# An antibody Fv against a GntR-type helix-turn-helix domain

The starting design is an antibody Fv that sits across the helices and a neighbouring strand region of an HTH gntR-type domain-containing protein from Catellatospora.

Target: MPISPPYAANIIADIRRQIAAGELKSGDQLPSLPALREHYGCSLGSVRNALDRLKASGELTSHQGIGYFVP

Starting design: VH: QVQLVQSGAEVKKPGSSVKVSCKASGYTSTNYDIHWVRQAPGQGLEWIGWIVLKSGLKEYNEKFKGKATITADESTNTAYMELSSLRSEDTAVYYCARATWDGRLEYWGQGTLVTVSS VL: DIQMTQSPSTLSASVGDRVTITCRSSQSLTDSDGINYLEWYQQKPGKAPKLLIYKGSSLQSGVPARFSGSGSGTEFTLTISSLQPDDFATYYCFQSQFKGETFGQGTKVEVK

Computed backbone of the complex, before any changes:
Amino acid sequence: MPISPPYAANIIADIRRQIAAGELKSGDQLPSLPALREHYGCSLGSVRNALDRLKASGELTSHQGIGYFVP
Amino acid sequence: QVQLVQSGAEVKKPGSSVKVSCKASGYTSTNYDIHWVRQAPGQGLEWIGWIVLKSGLKEYNEKFKGKATITADESTNTAYMELSSLRSEDTAVYYCARATWDGRLEYWGQGTLVTVSS
Amino acid sequence: DIQMTQSPSTLSASVGDRVTITCRSSQSLTDSDGINYLEWYQQKPGKAPKLLIYKGSSLQSGVPARFSGSGSGTEFTLTISSLQPDDFATYYCFQSQFKGETFGQGTKVEVK
Repeated sequence: MPISPPYAANIIADIRRQIAAGELKSGDQLPSLPALREHYGCSLGSVRNALDRLKASGELTSHQGIGYFVP
Repeated sequence: QVQLVQSGAEVKKPGSSVKVSCKASGYTSTNYDIHWVRQAPGQGLEWIGWIVLKSGLKEYNEKFKGKATITADESTNTAYMELSSLRSEDTAVYYCARATWDGRLEYWGQGTLVTVSS
Repeated sequence: DIQMTQSPSTLSASVGDRVTITCRSSQSLTDSDGINYLEWYQQKPGKAPKLLIYKGSSLQSGVPARFSGSGSGTEFTLTISSLQPDDFATYYCFQSQFKGETFGQGTKVEVK
């Protein structure tokens, strides 16, 4: 049986698209994890995993207790 | 400090509607989720739904679709919940709560008692 | 739909007792990095709930150290190491991992 693609990869690709398109701009705060969960139709953990990968690549920053931001 | 102040208690007749407000004060941005939670007398907490103040994106507990309508006014940092076609079973304390970015219900309003009686 | 079941529903205890409350979920609340999307709330009569524990085991600011949370997957525990008079209350677990946020039915801790 095929394994469903990871939600994190789809979320990463979509956030990259939004940044490239100017829909997410430098200094913007991303929506909350529950809001992104609703938007992408997945678990909260899948959203957090995607955002953490974008943080590791330098495409997002985070501020502890506040959320994720576009640098 | 963030505070959530809800509108006052309501006594309503069956078949009417009620609109409860929840105003956030203190330092806030509008990029927060406000949750609505009810508690019938002697019962546990029951999640109704949430709304993002900034975008209006929302989610409902399926049980409350058609009963509750959640809205927001970003300009006043206020969320609203309207209950329609009130019945005696809708008698409860209704709380709003402000979620952190990761979904924790960190700040709670004082609760609004809605009493439905003839 | 996620089901959240607490046990016991009611427990009688004395000041100084160690109190343990269990919460079980119908699906795992743990992500691939081991993060638990499970919270504990305390509620006293006539008052709004108050957040105690988030991520299964992290203590919210201002909550006394006698409260602790543990567990993963589908089973989580709230422990009060030495019950104080202020701790007689009802406790709720809460999940936000999945769409359709859900409270457990509550555990009332009352004076023995």

Numbering runs sequentially along each chain. All structures and outcomes here are computed, with no experiment behind them.

The heavy chain lays Trp50 against target Pro34, Ala35 and Glu38, and Trp101 against target Leu33 and the stretch from Gly65 to Tyr68. The light chain covers target Ser43 to Asn49 and also reaches Arg37 and Glu38. Each mutant is made from the running best and compared with it.

## The CDR aspartates and CDR-L3

The first mutant changes heavy-chain Asp33, which hydrogen-bonds to target Ser32, to Val. This makes predicted binding much weaker. No reliable pose emerges, but Val cannot form that hydrogen bond, which may explain the loss.

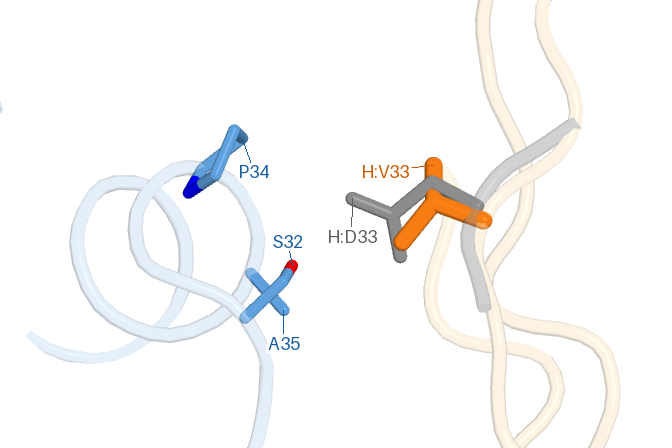
Heavy-chain Asp33 to Val, laid onto the earlier pose near target Ser32, Pro34 and Ala35, with the old side chain gray, the new one orange and target residues blue. In every panel, a dashed line is a polar contact in that particular model; some don't hold up in repeat predictions, and the text doesn't count them.

Light-chain Asp33 forms a salt bridge with target Arg48. Once Asp33 to Tyr is in the sequence, affinity is expected to be lower. Tyr packs against and hydrogen-bonds to target Asn49, but light-chain Asp31 also loses its bridge to Arg48, and light-chain Ser32 its bond to Asn49. Light-chain Lys55 now lies near Arg48, so the arginine probably faces less favorable charges.

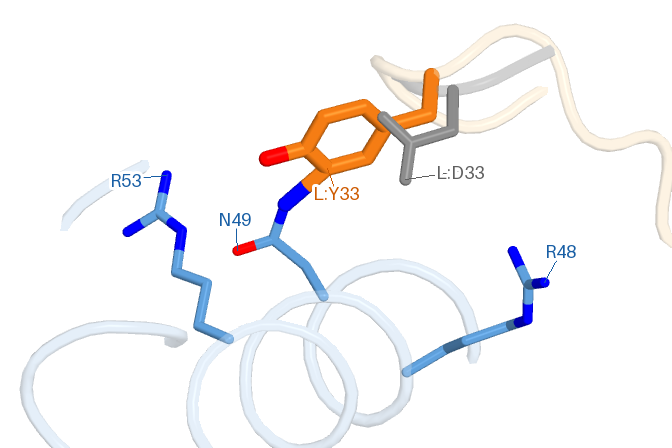
Light-chain Asp33 to Tyr, with target Arg48, Asn49 and Arg53.

Back at heavy-chain Asp33, the partner of target Ser32, introducing Trp lowers predicted affinity. The pose is again uncertain. Since both Val and Trp fare badly, the site seems to prefer a small polar group.

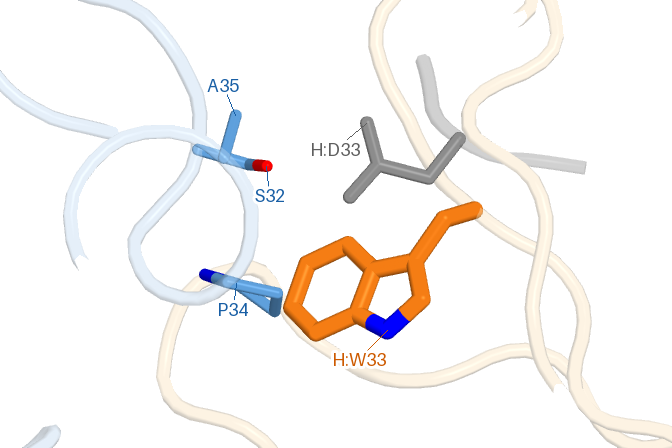
Heavy-chain Asp33 to Trp, with target Ser32, Pro34 and Ala35.

In CDR-L3, light-chain Ser96 bonds through its backbone to target Arg37, and light-chain Lys99 pairs with target Glu38. With Ser96 to Trp and Lys99 to Trp, modelled binding is greatly diminished. The complex has no dependable pose. Crowding or the lost charge pair could be responsible, and the changes cannot be separated.

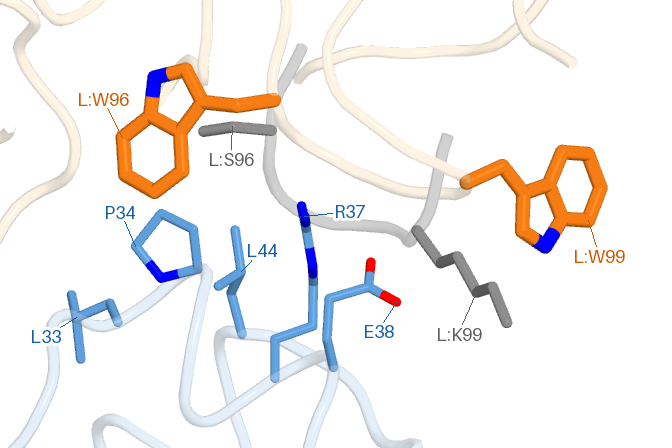
Light-chain Ser96 to Trp and Lys99 to Trp, with target Pro34, Arg37, Glu38 and Leu44.

Heavy-chain Asp102 only grazes target Leu33, Pro34 and Leu44. Given Asp102 to Pro, the binder is predicted to bind worse. Its placement becomes unclear, perhaps because proline constrains the backbone next to heavy-chain Trp101.

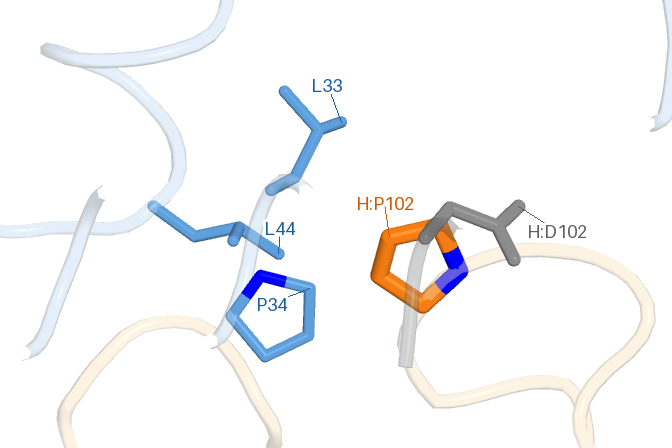
Heavy-chain Asp102 to Pro, with target Leu33, Pro34 and Leu44.

## CDR-H2 and CDR-H1

Heavy-chain Glu59 bridges to target Arg37 but also sits near the negative target Glu38. The Glu59 to Arg mutant is judged better in the prediction and becomes the running best. Arg packs against Glu38 and forms a salt bridge with it. Relieving the repulsion plausibly outweighs the lost bridge, especially as light-chain Glu101 already pairs with Arg37.

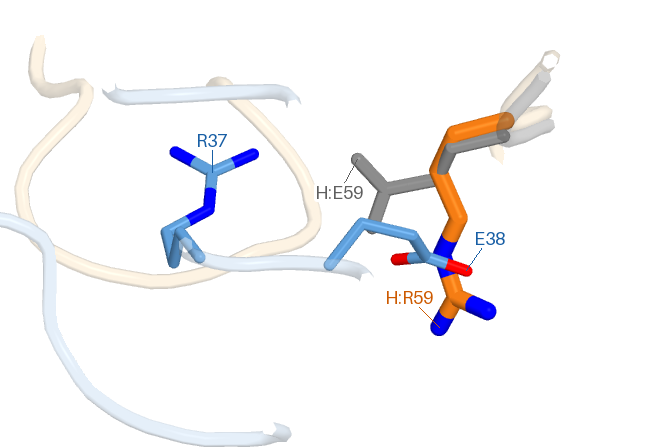
Heavy-chain Glu59 to Arg, with target Arg37 and Glu38.

Heavy-chain Ser29 makes only slight contact with target Gln29. Ser29 to Phe makes predicted binding stronger, and it is carried forward. Phe itself has no lasting contact with the target. Heavy-chain Val52 takes over from heavy-chain Leu57 on target Ala35, and light-chain Phe98 loses a backbone bond to target Arg37. The contacts do not explain the gain, though an effect on loop shape is possible.

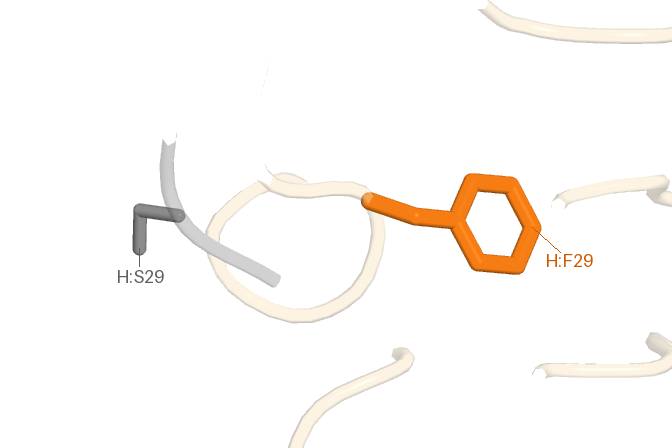
Heavy-chain Ser29 to Phe, with the old binder laid onto the new pose and no target residue close enough to draw.

## The light-chain loops along the target's helices

Light-chain Gln97 packs on target Ser43 and hydrogen-bonds to the backbone of target Leu44 and Gly45, while light-chain Glu101 bridges to target Arg37. With Gln97 to His and Glu101 to Ala in the sequence, expected affinity is lower. His only brushes Arg37 and Leu44, Ala makes no stable contact, and light-chain Phe98 leaves Ser43. New contacts from heavy-chain Asn31 to target Gln29 and light-chain Ile35 to target Arg48 apparently fail to compensate. Either change could be responsible.

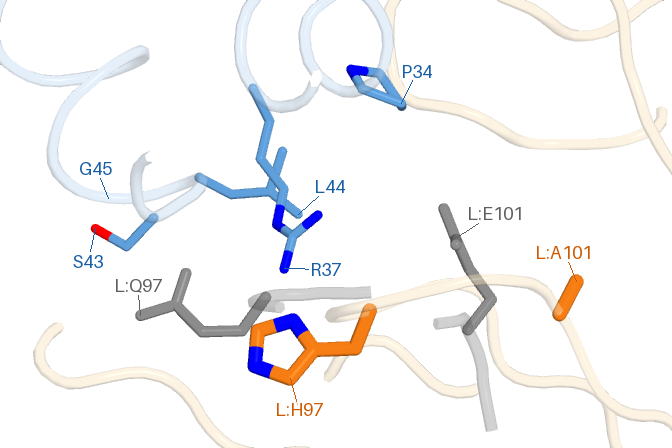
Light-chain Gln97 to His and Glu101 to Ala, with target Arg37, Ser43, Leu44 and Gly45.

Light-chain Asp31 now rests on target Gly45, without its original bridge to target Arg48. Introducing Asp31 to Ser leaves predicted affinity about the same, and the running best stays. Ser scarcely reaches Gly45, suggesting that this packing contributes little.

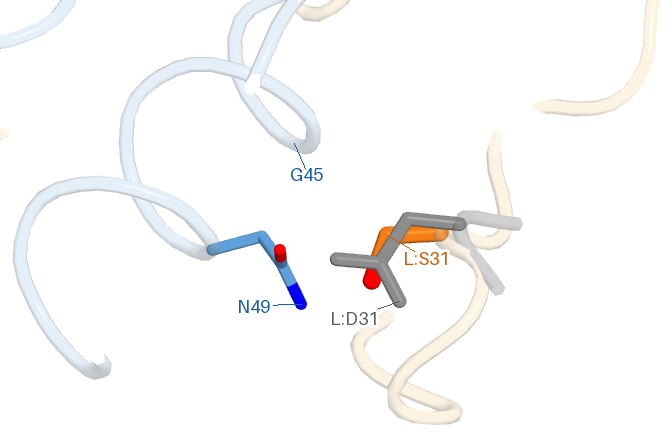
Light-chain Asp31 to Ser, with target Gly45 and Asn49.

In this pose, light-chain Asp33 just grazes target Asn49, and light-chain Phe98 packs on target Ser43. For the mutant with Asp33 to Glu and Phe98 to Met, modelled binding is diminished. Glu comes near the like charge of target Asp52, while Met gives up Ser43 and only skims target Arg37. Repulsion and lost packing are both plausible causes.

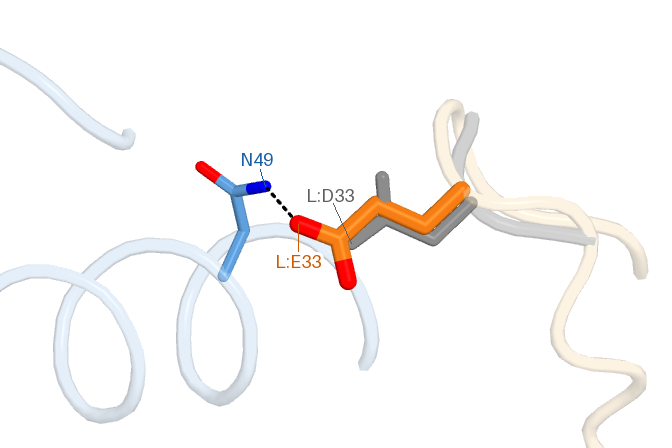
Light-chain Asp33 to Glu, with target Asn49.

Light-chain Tyr37 packs on target Leu44 and Gly45 and hydrogen-bonds to target Arg48. Given Tyr37 to Arg, the binder is predicted to bind far worse. The new Arg packs on Leu44 and Arg48, putting positive charges side by side, and light-chain Gln97 loses a bond to the Leu44 backbone. The site likely suits a neutral ring with a hydroxyl much better.

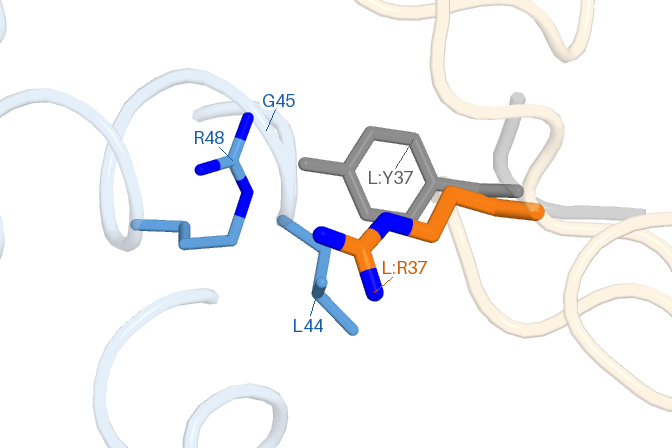
Light-chain Tyr37 to Arg, with target Leu44, Gly45 and Arg48.

The next mutant changes light-chain Phe98, the ring against target Ser43, to Asn. Its computed binding is judged worse. Asn hardly meets Ser43 or target Arg37. Heavy-chain Leu57 also comes off target Glu38, and light-chain Glu101 ends up near that acid. As with Met, the ring's packing is lost, which probably matters.

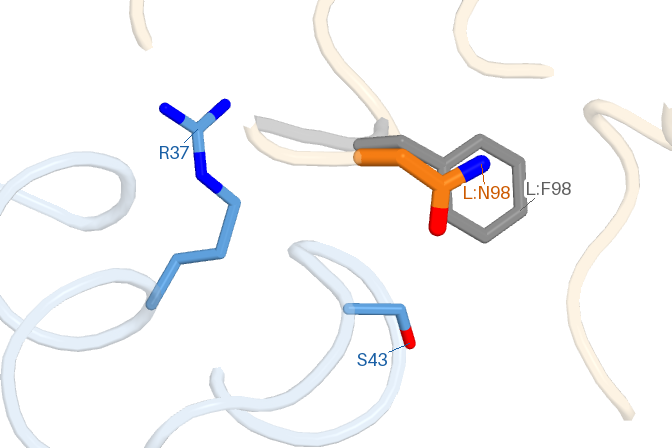
Light-chain Phe98 to Asn, with target Arg37 and Ser43.

## Heavy-chain contacts and CDR-L3

Heavy-chain Trp101 shares a backbone hydrogen bond with target Leu33 and packs on it and on target Gly65 to Tyr68. Light-chain Gln97 holds target Ser43 to Gly45. Together, Trp101 to Met and Gln97 to His make predicted binding weaker. Met keeps most contacts but misses Gly65, and His loses the side-chain bond to the Leu44 backbone. Both look like incomplete substitutes, though neither is tested alone.

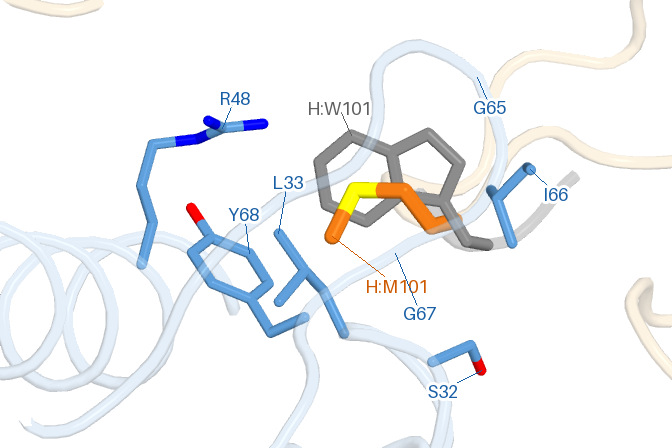
Heavy-chain Trp101 to Met, with target Leu33, Gly65, Ile66, Gly67 and Tyr68.

Heavy-chain Asn31 lightly touches target Gln29, and light-chain Phe98 lies against target Ser43. Once Asn31 to Trp and Phe98 to Asn are in, expected affinity is much lower. Trp reaches target Ile66 and heavy-chain Lys54 packs on Gln29, while the losses seen with Asn98 recur. Asn98 alone costs less, so Trp31 appears to add harm that its contacts do not explain.

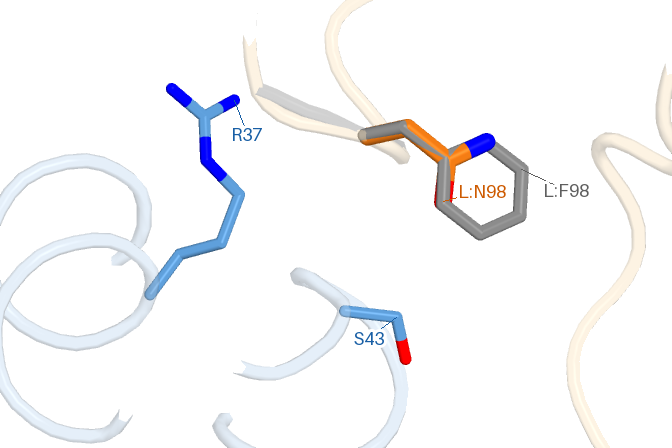
Light-chain Phe98 to Asn, with target Arg37 and Ser43.

Heavy-chain Leu57 packs against target Glu38. Introducing Leu57 to Pro lowers predicted affinity. Pro has no consistent target contact, and it may also distort CDR-H2.

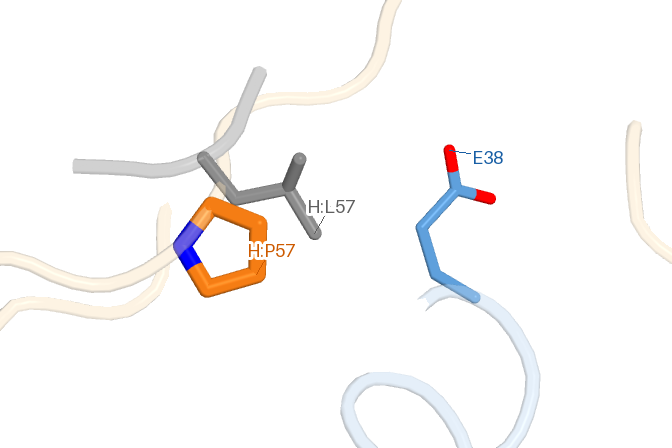
Heavy-chain Leu57 to Pro, with target Glu38.

Heavy-chain Asp102 skims target Leu33, Pro34 and Leu44, and light-chain Ile35 skims target Arg48. With Asp102 to Gln and Ile35 to Asp, modelled binding is diminished. Gln packs on Leu33, heavy-chain Trp101 gains contacts with target Pro31 and Ser32, and Asp35 forms no bridge to Arg48. These contacts do not account for the decline, and neither change can be singled out.

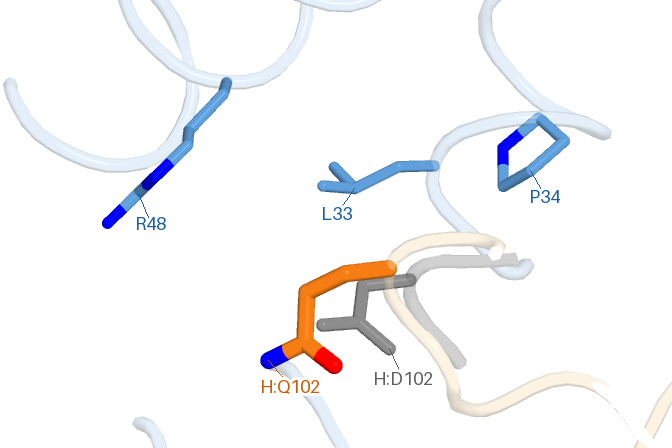
Heavy-chain Asp102 to Gln, with target Leu33, Pro34 and Arg48.

Heavy-chain Arg59 packs on and bridges to target Glu38, while light-chain Ser96 makes a backbone bond to target Arg37. Given Arg59 to Tyr and Ser96 to His, the binder is predicted to bind better, and this becomes the running best. Tyr keeps the packing without the bridge, and His keeps the backbone bond. Heavy-chain Leu57 leaves Glu38 and light-chain Glu101 approaches it. The source of the gain is unclear, but the bridge from position 59 seems dispensable.

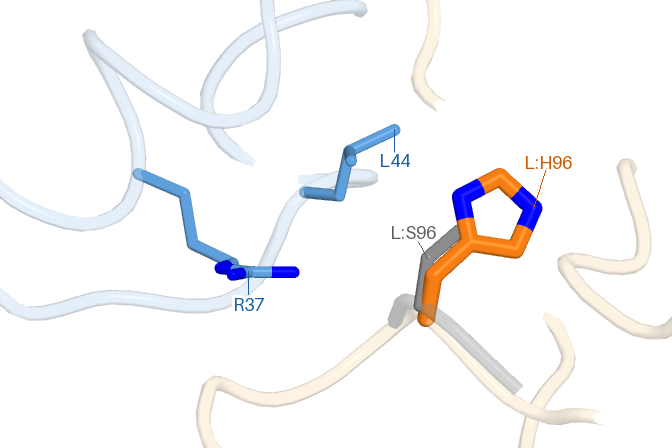
Light-chain Ser96 to His, with target Arg37 and Leu44.

Light-chain Glu101 now bridges to target Arg37 while lying near target Glu38. The Glu101 to Gln mutant is judged worse in the prediction. Gln still packs on and hydrogen-bonds to Arg37, so the charge pair is probably worth more than relief from the repulsion.

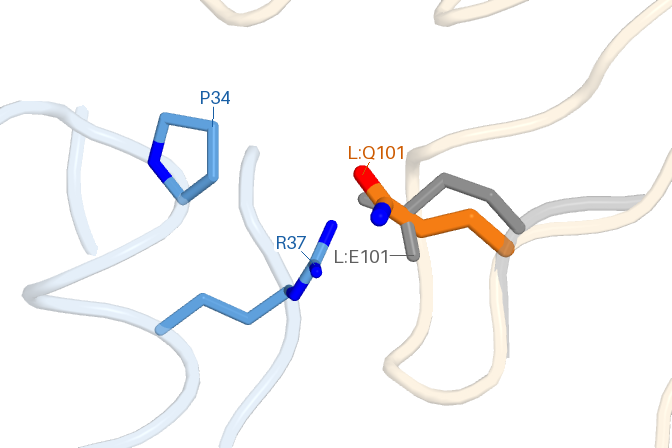
Light-chain Glu101 to Gln, with target Pro34 and Arg37.

## What this target wants

The best design overall carries heavy-chain Ser29 to Phe, heavy-chain Glu59 to Tyr (by way of Arg) and light-chain Ser96 to His. It is predicted to bind far better than the start, with a confidently modelled interface.

Final design: VH: QVQLVQSGAEVKKPGSSVKVSCKASGYTFTNYDIHWVRQAPGQGLEWIGWIVLKSGLKYYNEKFKGKATITADESTNTAYMELSSLRSEDTAVYYCARATWDGRLEYWGQGTLVTVSS VL: DIQMTQSPSTLSASVGDRVTITCRSSQSLTDSDGINYLEWYQQKPGKAPKLLIYKGSSLQSGVPARFSGSGSGTEFTLTISSLQPDDFATYYCFQHQFKGETFGQGTKVEVK

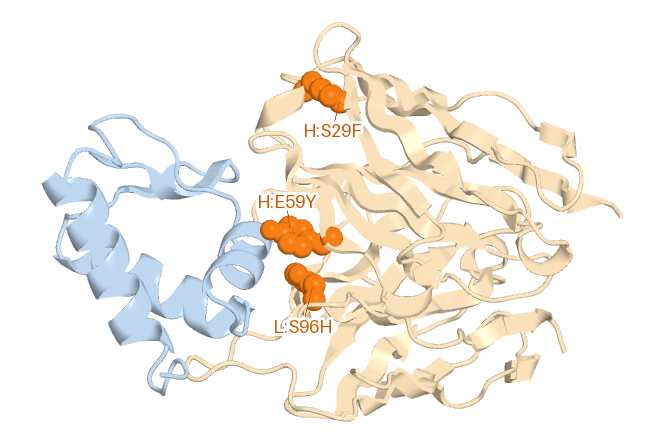
The final complex, with the target pale blue, the binder pale orange and side chains that differ from the start as orange spheres.

On the heavy chain, the predictions favor a small polar Asp33 at target Ser32, and Tyr or Arg over Glu at position 59 beside target Glu38. Phe29 is favored despite having no steady contact. Trp50 and Trp101 supply broad aromatic packing, although Trp50 is never varied and Trp101 never alone.

On the light chain, they favor neutral, aromatic Tyr37 at target Leu44, Gly45 and Arg48, the Phe98 ring on target Ser43, and acidic Glu101 at target Arg37. Gln97 looks worth keeping for its bonds to the target backbone, on evidence from paired changes. His96 fits alongside heavy-chain Tyr59, and light-chain position 31 tolerates Ser.

The predictions argue against a positive charge at light-chain 37, Tyr at light-chain 33, hydrophobic residues at heavy-chain 33, proline at heavy-chain 57 or 102, and tryptophans at light-chain 96 and 99 together. They also give no reason to chase extra contacts for their own sake, since several mutants gain some and still fare worse.